# Substitutions in a nanobody against a DUF1651 protein

The target is a DUF1651 domain-containing protein from Synechococcales: MDGWLSDPKGYWLARFHRDPKSTWVKDQRVFVDHGRPMPEGPALLKTRREMRYEDAASLWFELKSLGWTVAEPAWGADLEP

The starting binder is a 120-residue nanobody: DVQLVESGGGLVQAGGSLRLSCAASGFTFSHYVMYWGRQAPGKGREWVSDINLDGSRTYYASSVKGRFTISRDNAKNTLYLQMNNLKPEDTALYYCVKVRYSLISYTYVWGQGTQVTVSS

Predicted complex (target, then binder):
Amino acid sequence: MDGWLSDPKGYWLARFHRDPKSTWVKDQRVFVDHGRPMPEGPALLKTRREMRYEDAASLWFELKSLGWTVAEPAWGADLEP
Amino acid sequence: DVQLVESGGGLVQAGGSLRLSCAASGFTFSHYVMYWGRQAPGKGREWVSDINLDGSRTYYASSVKGRFTISRDNAKNTLYLQMNNLKPEDTALYYCVKVRYSLISYTYVWGQGTQVTVSS
Repeated sequence: MDGWLSDPKGYWLARFHRDPKSTWVKDQRVFVDHGRPMPEGPALLKTRREMRYEDAASLWFELKSLGWTVAEPAWGADLEP
Repeated sequence: DVQLVESGGGLVQAGGSLRLSCAASGFTFSHYVMYWGRQAPGKGREWVSDINLDGSRTYYASSVKGRFTISRDNAKNTLYLQMNNLKPEDTALYYCVKVRYSLISYTYVWGQGTQVTVSS
């Protein structure tokens, strides 16, 4: 699961991306990053959570039901909190 | 408003079977992982089983694996638990559970529960 959501006011972003250390054989884990791009320096990464693919899918739908919308990528995959 | 209404509990002899149902409303049922939990008398709440959005993946506590089967019917907004080879230690109030997801933490919505009593 890979994608980006913007909060209803456009301030925070949530990024959903596969854990690069995950194997594709059994356990698919998803990082969910809560953050925002910064005008100077690296993006602000408020939190990163790792969860099962199934939980990430449910979270995605929950956020959309709360008014989050699909957004363009705002920072690279290698950011860490 | 999320509502979860369990049914199908009752009194059954050890070795018997029961099928629990949970009628869900107030949310898009097919978008969420669904859970069964239970609480035995004098004990804390225990995870029993969960099932993914389309029902293709199921997970079980070691104490019930091989005896219980979780399933869902997304067209009917209903979650099921087939319980076979019941034991007295399965006696509990059984709950249907939906997680309320957020970027910070999870919280849980529990139904009212349906009582399962297994006599020896």

Numbering is sequential along each chain. All structures and binding outcomes here are computational estimates, and none has been measured.

The site centres on a target helix bearing acidic E54, D55 and E62, polar S58, and hydrophobic L59, F61 and L63. Nearby strand residues include basic R49 and R52. The binder's CDR1 and CDR2 loops meet the helix, while CDR3 also reaches target A14, H34, R49 and W68. Each trial modifies the best design so far, called the incumbent.

## Trial 1: R57L and R100Y

Binder R57, in CDR2, forms a salt bridge with target E54, while R100, in CDR3, grazes target E62. With both substitutions, predicted association deteriorates sharply. The variant cannot be placed reliably on the target. Leucine has no charge to pair with glutamate, a plausible cost, though R100Y may contribute.

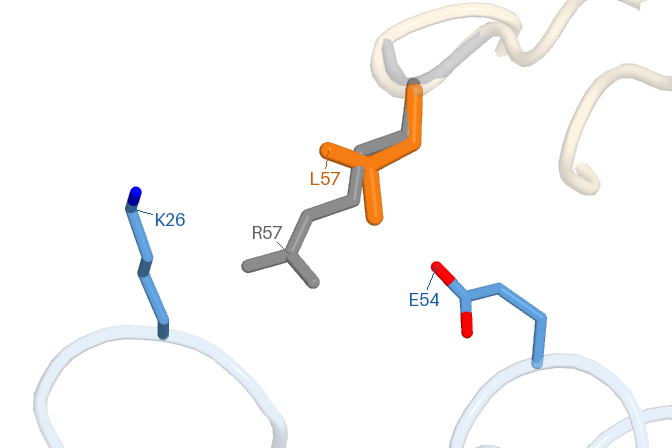
R57L is overlaid on the incumbent's pose near target K26 and E54, with the old side chain gray, the new one orange and target residues blue. The close-ups each come from a single predicted structure, whose polar contacts are dashed; only those that persist from model to model count as bonds in the text.

## Trial 2: H31M and R57E

In CDR1, binder H31 rests against target F61 and makes a backbone hydrogen bond to target S58. R57 pairs with target E54. The direction of modelled binding is steeply downward, and no dependable pose emerges. Glutamate would put like charges together, although the effect of losing the histidine ring cannot be separated out.

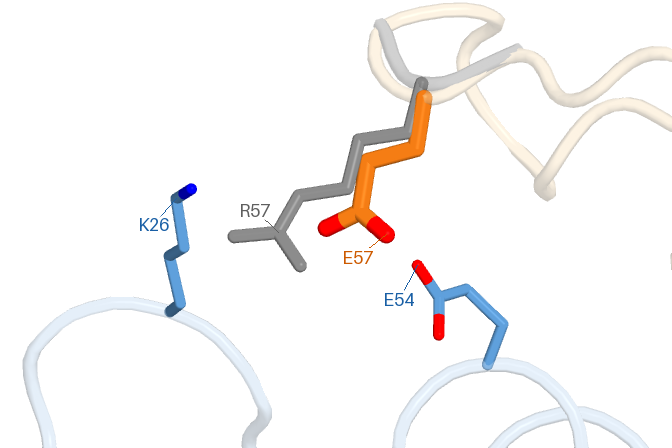
R57E is overlaid on the incumbent's pose beside target K26 and E54.

## Trial 3: Y32S and R100K

Binder Y32, in CDR1, lies against target E62, which R100 only brushes. When these substitutions are tried, binding drops heavily, per the model. The new contacts are uncertain. Lysine preserves the positive charge, so suspicion leans toward serine, which offers much less packing surface than tyrosine.

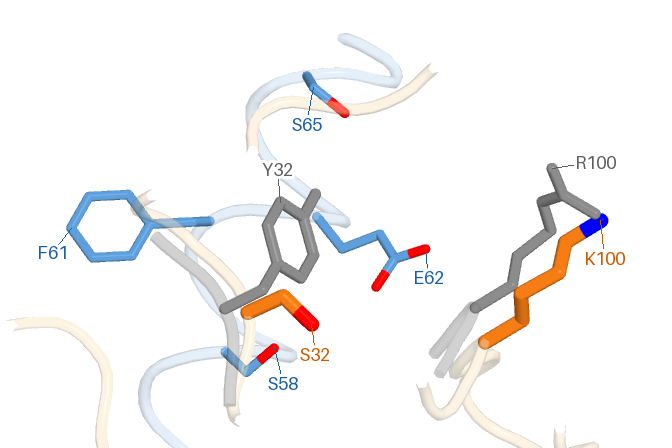
Y32S and R100K appear with target S58, F61, E62 and S65.

## Trial 4: H31M and R57T

Methionine again replaces the histidine beside target F61, and threonine replaces the arginine paired with target E54. Against the incumbent, this variant loses by a wide margin on predicted affinity. Its placement is unresolved. Threonine is neutral, so charge repulsion cannot be the whole explanation for losses at this pair of positions.

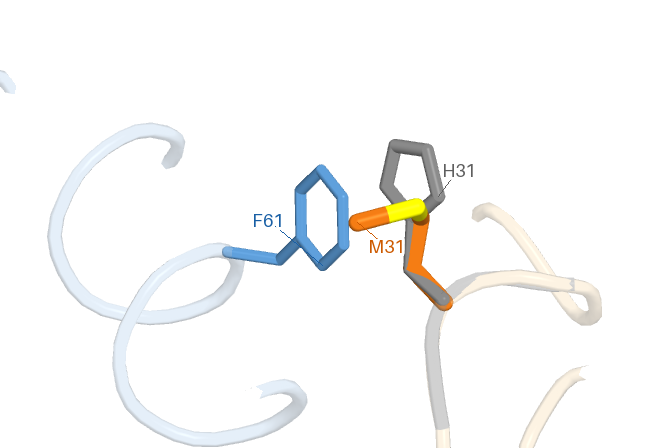
H31M is superimposed on the incumbent's pose next to target F61.

## Trial 5: Y101R and I104L

In CDR3, binder Y101 lies along target D55, S58, L59 and E62, hydrogen bonding to D55 and, through its backbone, to E62. Binder I104 skims target R49. Introduce both substitutions and you get a large decline in computed binding, with no trustworthy pose. Arginine might seem suited to these acids, but it probably cannot reproduce the ring's fit along the helix.

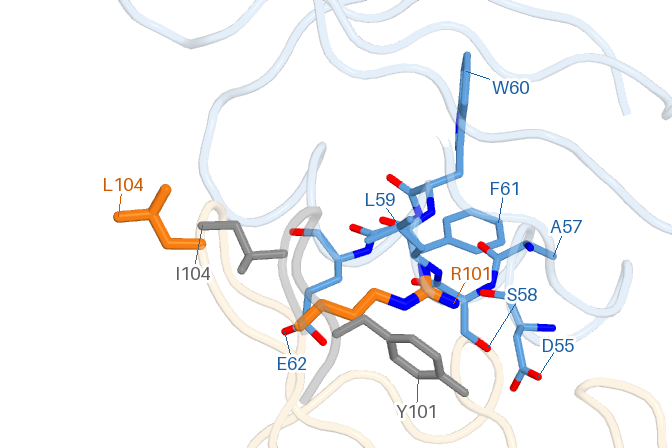
Y101R and I104L are overlaid on the incumbent's pose near target D55, S58, L59 and E62.

## Trial 6: R57S and R100G

Both binder arginines give way to small residues: R57, the partner of target E54, and R100, at the fringe of target E62. The variant shows far poorer predicted binding. No clear arrangement emerges, but removing positive charges plausibly weakens attraction to the acidic helix, and glycine may loosen CDR3.

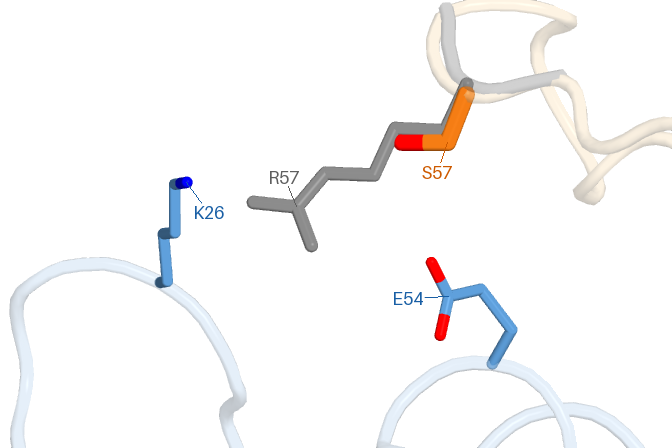
R57S is laid onto the incumbent's pose with target K26 and E54.

## Trial 7: D50Q and Y106K

Binder D50, in CDR2, forms a salt bridge with target R52, and Y106, in CDR3, leans on target R49. With these substitutions, modelled association seems to deteriorate. The geometry is uncertain, and either change could be responsible: glutamine gives up a charge pair, while lysine brings positive charge toward an arginine.

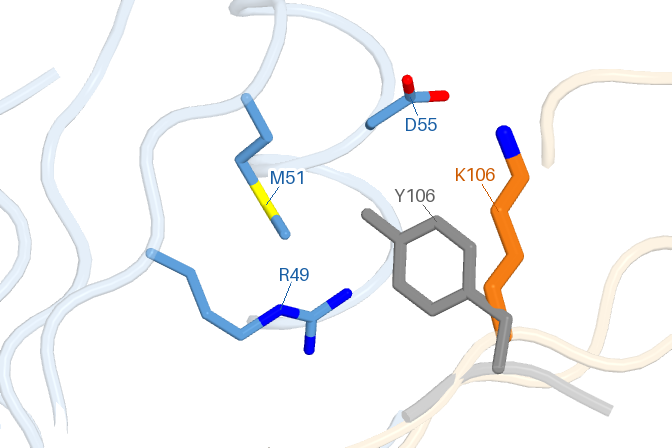
Y106K appears with target R49, M51 and D55.

## Trial 8: V33Y and Y106F

Binder V33, in CDR1, touches target E54 and makes a backbone hydrogen bond to target S58. Y106 contacts target R49. In summary, predicted binding moves strongly downward. No reliable pose is available to inspect, but tyrosine may crowd the space valine occupies, whereas Y106F removes only a hydroxyl.

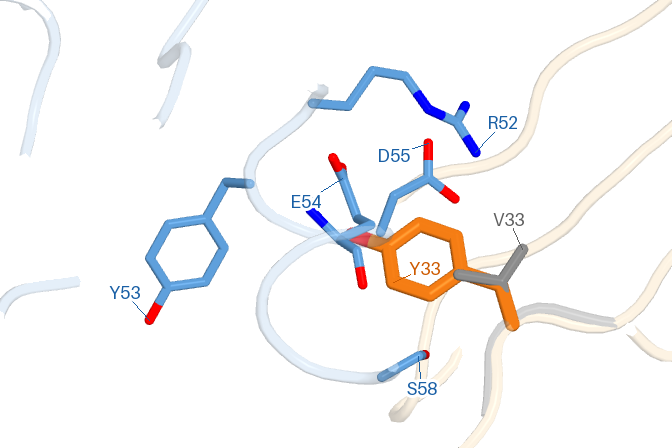
V33Y is overlaid on the incumbent's pose near target R52, E54, D55 and S58.

## Trial 9: Y101H and S105M

Binder Y101 spans the helix from target D55 to E62, while S105, also in CDR3, scarcely reaches target R49. On trying this pair, computed binding drops steeply, leaving the contacts undefined. Histidine's shorter ring may miss the hydrogen bond to target D55, though the added bulk of methionine could also matter.

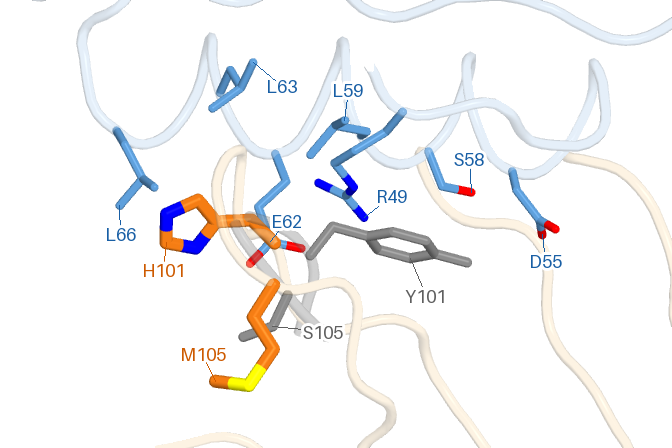
Y101H and S105M appear with target R49, D55, S58, L59 and E62.

## Trial 10: Y32G and L53I

Binder Y32 sits against target E62, and L53, in CDR2, against target F61. Compared with the incumbent, the variant loses heavily on expected affinity and has no well-defined pose. Glycine removes a packing side chain altogether, while isoleucine stays hydrophobic but branches closer to the backbone. Either could disturb the fit.

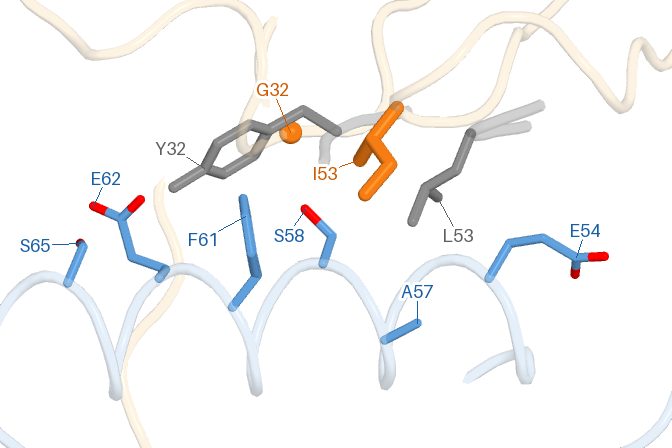
L53I and Y32G appear with target E54, A57, F61 and E62.

## Trial 11: L53Q and S102Y

Binder L53 contacts target F61, and S102, in CDR3, makes a backbone hydrogen bond to target R49. Make these substitutions and the result is a large fall in predicted binding. The complex is too uncertain to read. Polar glutamine may suit the phenyl ring less well, and a bulky tyrosine may displace the loop's backbone.

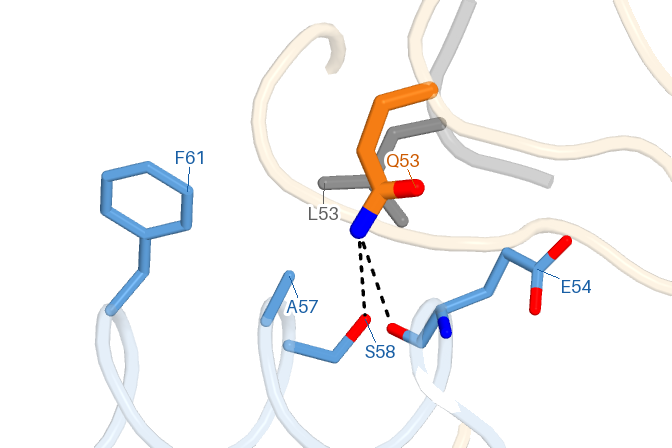
L53Q appears with target E54, A57, S58 and F61.

## Trial 12: Y32L and V99L

Binder Y32 presses against target E62, which V99, in CDR3, only grazes. The double-leucine variant shows much poorer modelled binding, with no settled placement. Hydrophobic character alone may be insufficient at binder position 32, or the larger residue at 99 may disturb CDR3.

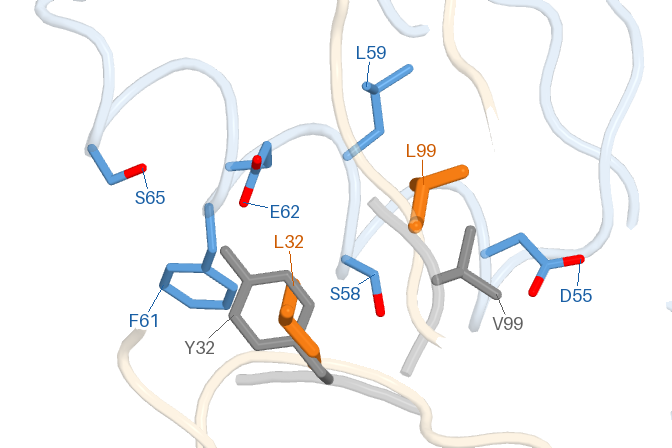
Y32L and V99L appear with target S58, L59, F61 and E62.

## Trial 13: Y35W and R57K

Binder Y35, in CDR1, hydrogen bonds to target R52 and D55, while R57 pairs with target E54. With these substitutions, predicted association improves greatly, and both pass into the new incumbent.

W35 has no persistent target contact. K57 hydrogen bonds to the backbone of target V25 and lies against target K26. Elsewhere, binder L53 gains packing against target E54, and binder Y59 against target R52. The substitutions may let CDR2 settle more closely while keeping its positive charge. The contacts do not fully explain so large a gain, and neither substitution can be credited alone.

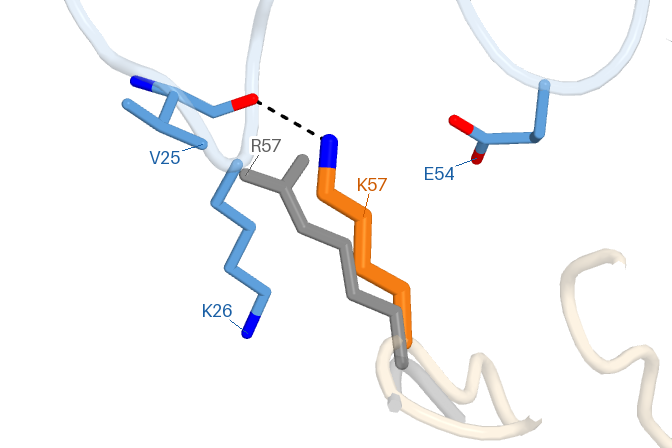
R57K appears with target V25, K26 and E54.

## Trial 14: Y32V and L103S

In the new incumbent, binder Y32 both touches and hydrogen bonds to target E62. L103, in CDR3, nestles among target A14, H34, L63 and W68. The direction of computed binding is sharply downward, without a credible pose. Serine probably leaves that largely hydrophobic patch unfilled, and valine lacks tyrosine's reach.

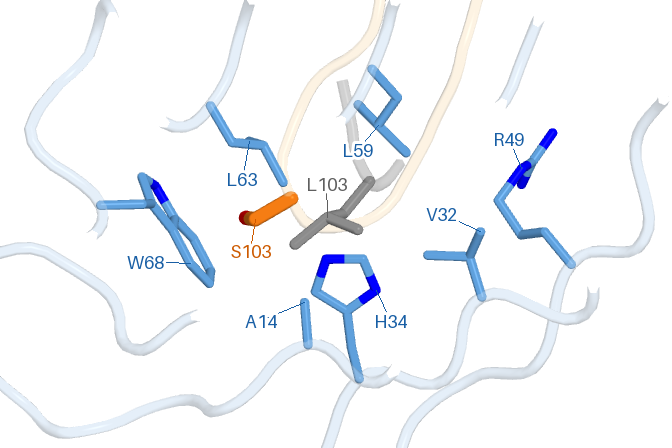
L103S appears with target A14, H34, L63 and W68.

## Trial 15: V99I and I104T

Binder V99 lightly contacts target E62, as I104 does target R49. When this pair is tried, binding holds about steady, per the model, and the incumbent stays. Both new residues keep the same glancing contacts, suggesting that the interface depends little on these differences in size and polarity.

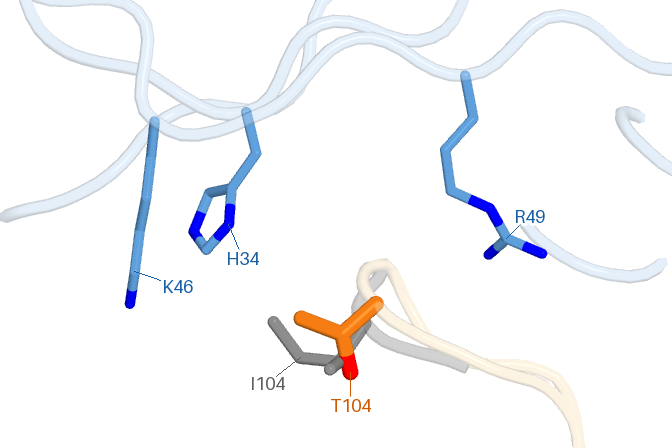
I104T appears with target H34, K46 and R49.

## Trial 16: H31V and K57Y

Binder H31 meets target S58 and F61, while K57 meets target K26 and the backbone of V25. Against the incumbent, this variant loses badly on predicted affinity, and its contacts cannot be assigned. As in earlier losses involving position 57, the positive charge is gone, although valine may also fit poorly against target F61.

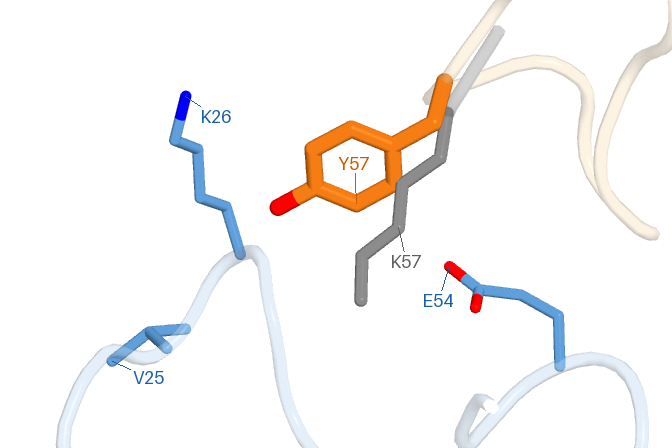
K57Y appears with target V25, K26 and E54.

## Trial 17: H31N and K57R

Asparagine replaces the histidine beside target S58 and F61, and arginine replaces the lysine beside target V25 and K26. Introduce both and you get essentially no shift in modelled binding, so neither is kept.

N31 still touches target F61 but loses the backbone hydrogen bond to S58. R57 retains lysine's contacts and adds a salt bridge to target E54. Either basic residue appears workable, though a gain and a loss could be cancelling.

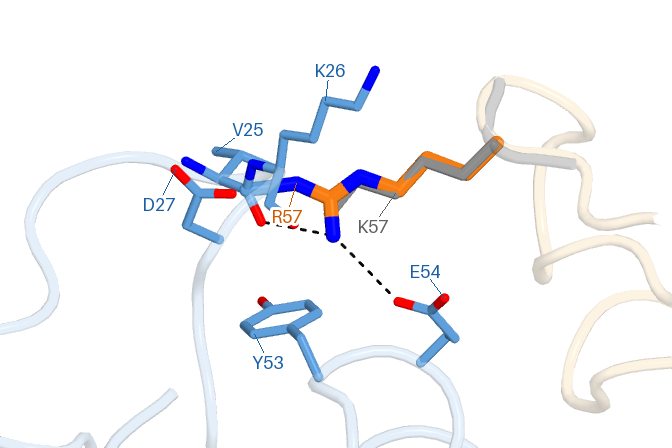
K57R appears with target V25, K26, D27 and E54.

## Trial 18: Y32M and Y106F

Binder Y32 rests against and hydrogen bonds to target E62, and Y106 leans on target R49. The variant shows better predicted binding and becomes the incumbent.

M32 gives up the hydrogen bond but lies against target S58 as well as E62. F106 keeps target R49 and adds M51 and D55. Long, unbranched methionine may follow the helix better than serine, glycine, leucine or valine, and losing the hydroxyl may let the ring at 106 sit closer. Y106F also appears in the losing trial 8, a reminder that a pair's outcome does not settle the value of either member.

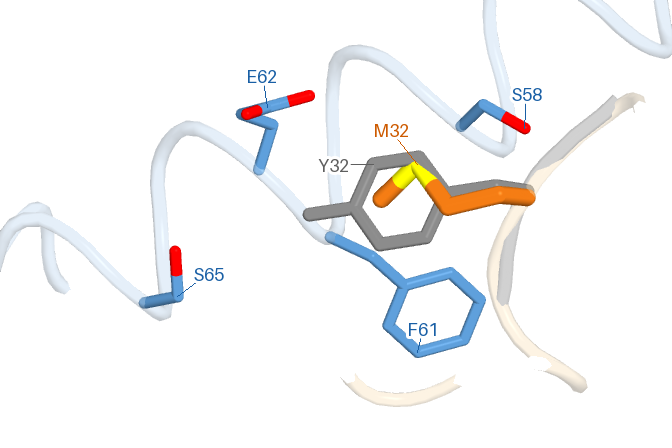
Y32M appears with target S58, F61, E62 and S65.

## The final design

The best design carries Y32M, Y35W, R57K and Y106F: DVQLVESGGGLVQAGGSLRLSCAASGFTFSHMVMWWGRQAPGKGREWVSDINLDGSKTYYASSVKGRFTISRDNAKNTLYLQMNNLKPEDTALYYCVKVRYSLISFTYVWGQGTQVTVSS

It is predicted to bind far better than the starting nanobody, with moderate confidence in the interface. In this model, binder K57 forms salt bridges with target D27 and E54, so its exact partners vary between predictions.

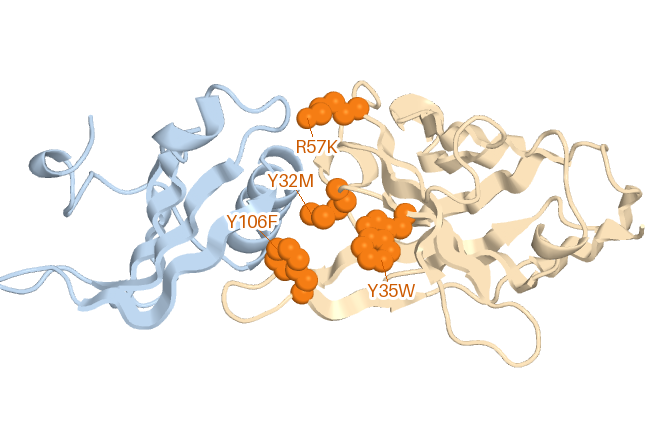
The final complex shows the target in pale blue, the binder in pale orange and the substituted side chains as orange spheres.

## What this target wants from a binder

The predictions favor complementary charges: lysine or arginine at binder 57 near target E54, binder K98 against target E62, and binder D50 against target R52. For packing, they favor binder Y101 along the helix, L103 in the hydrophobic patch and L53 beside target F61. Compact V33 and S102 supply backbone hydrogen bonds. The preferred combinations are W35 with a basic residue at 57, and M32 with F106.

Because substitutions come in pairs, individual preferences remain inferences, and the case for K98 rests on contacts alone. Within those limits, the predictions argue against neutral or acidic residues at binder 57, small or branched aliphatic residues at 32, bulky rings at 33 or 102, polar residues at 53 or 103, and replacing the tyrosine at 101.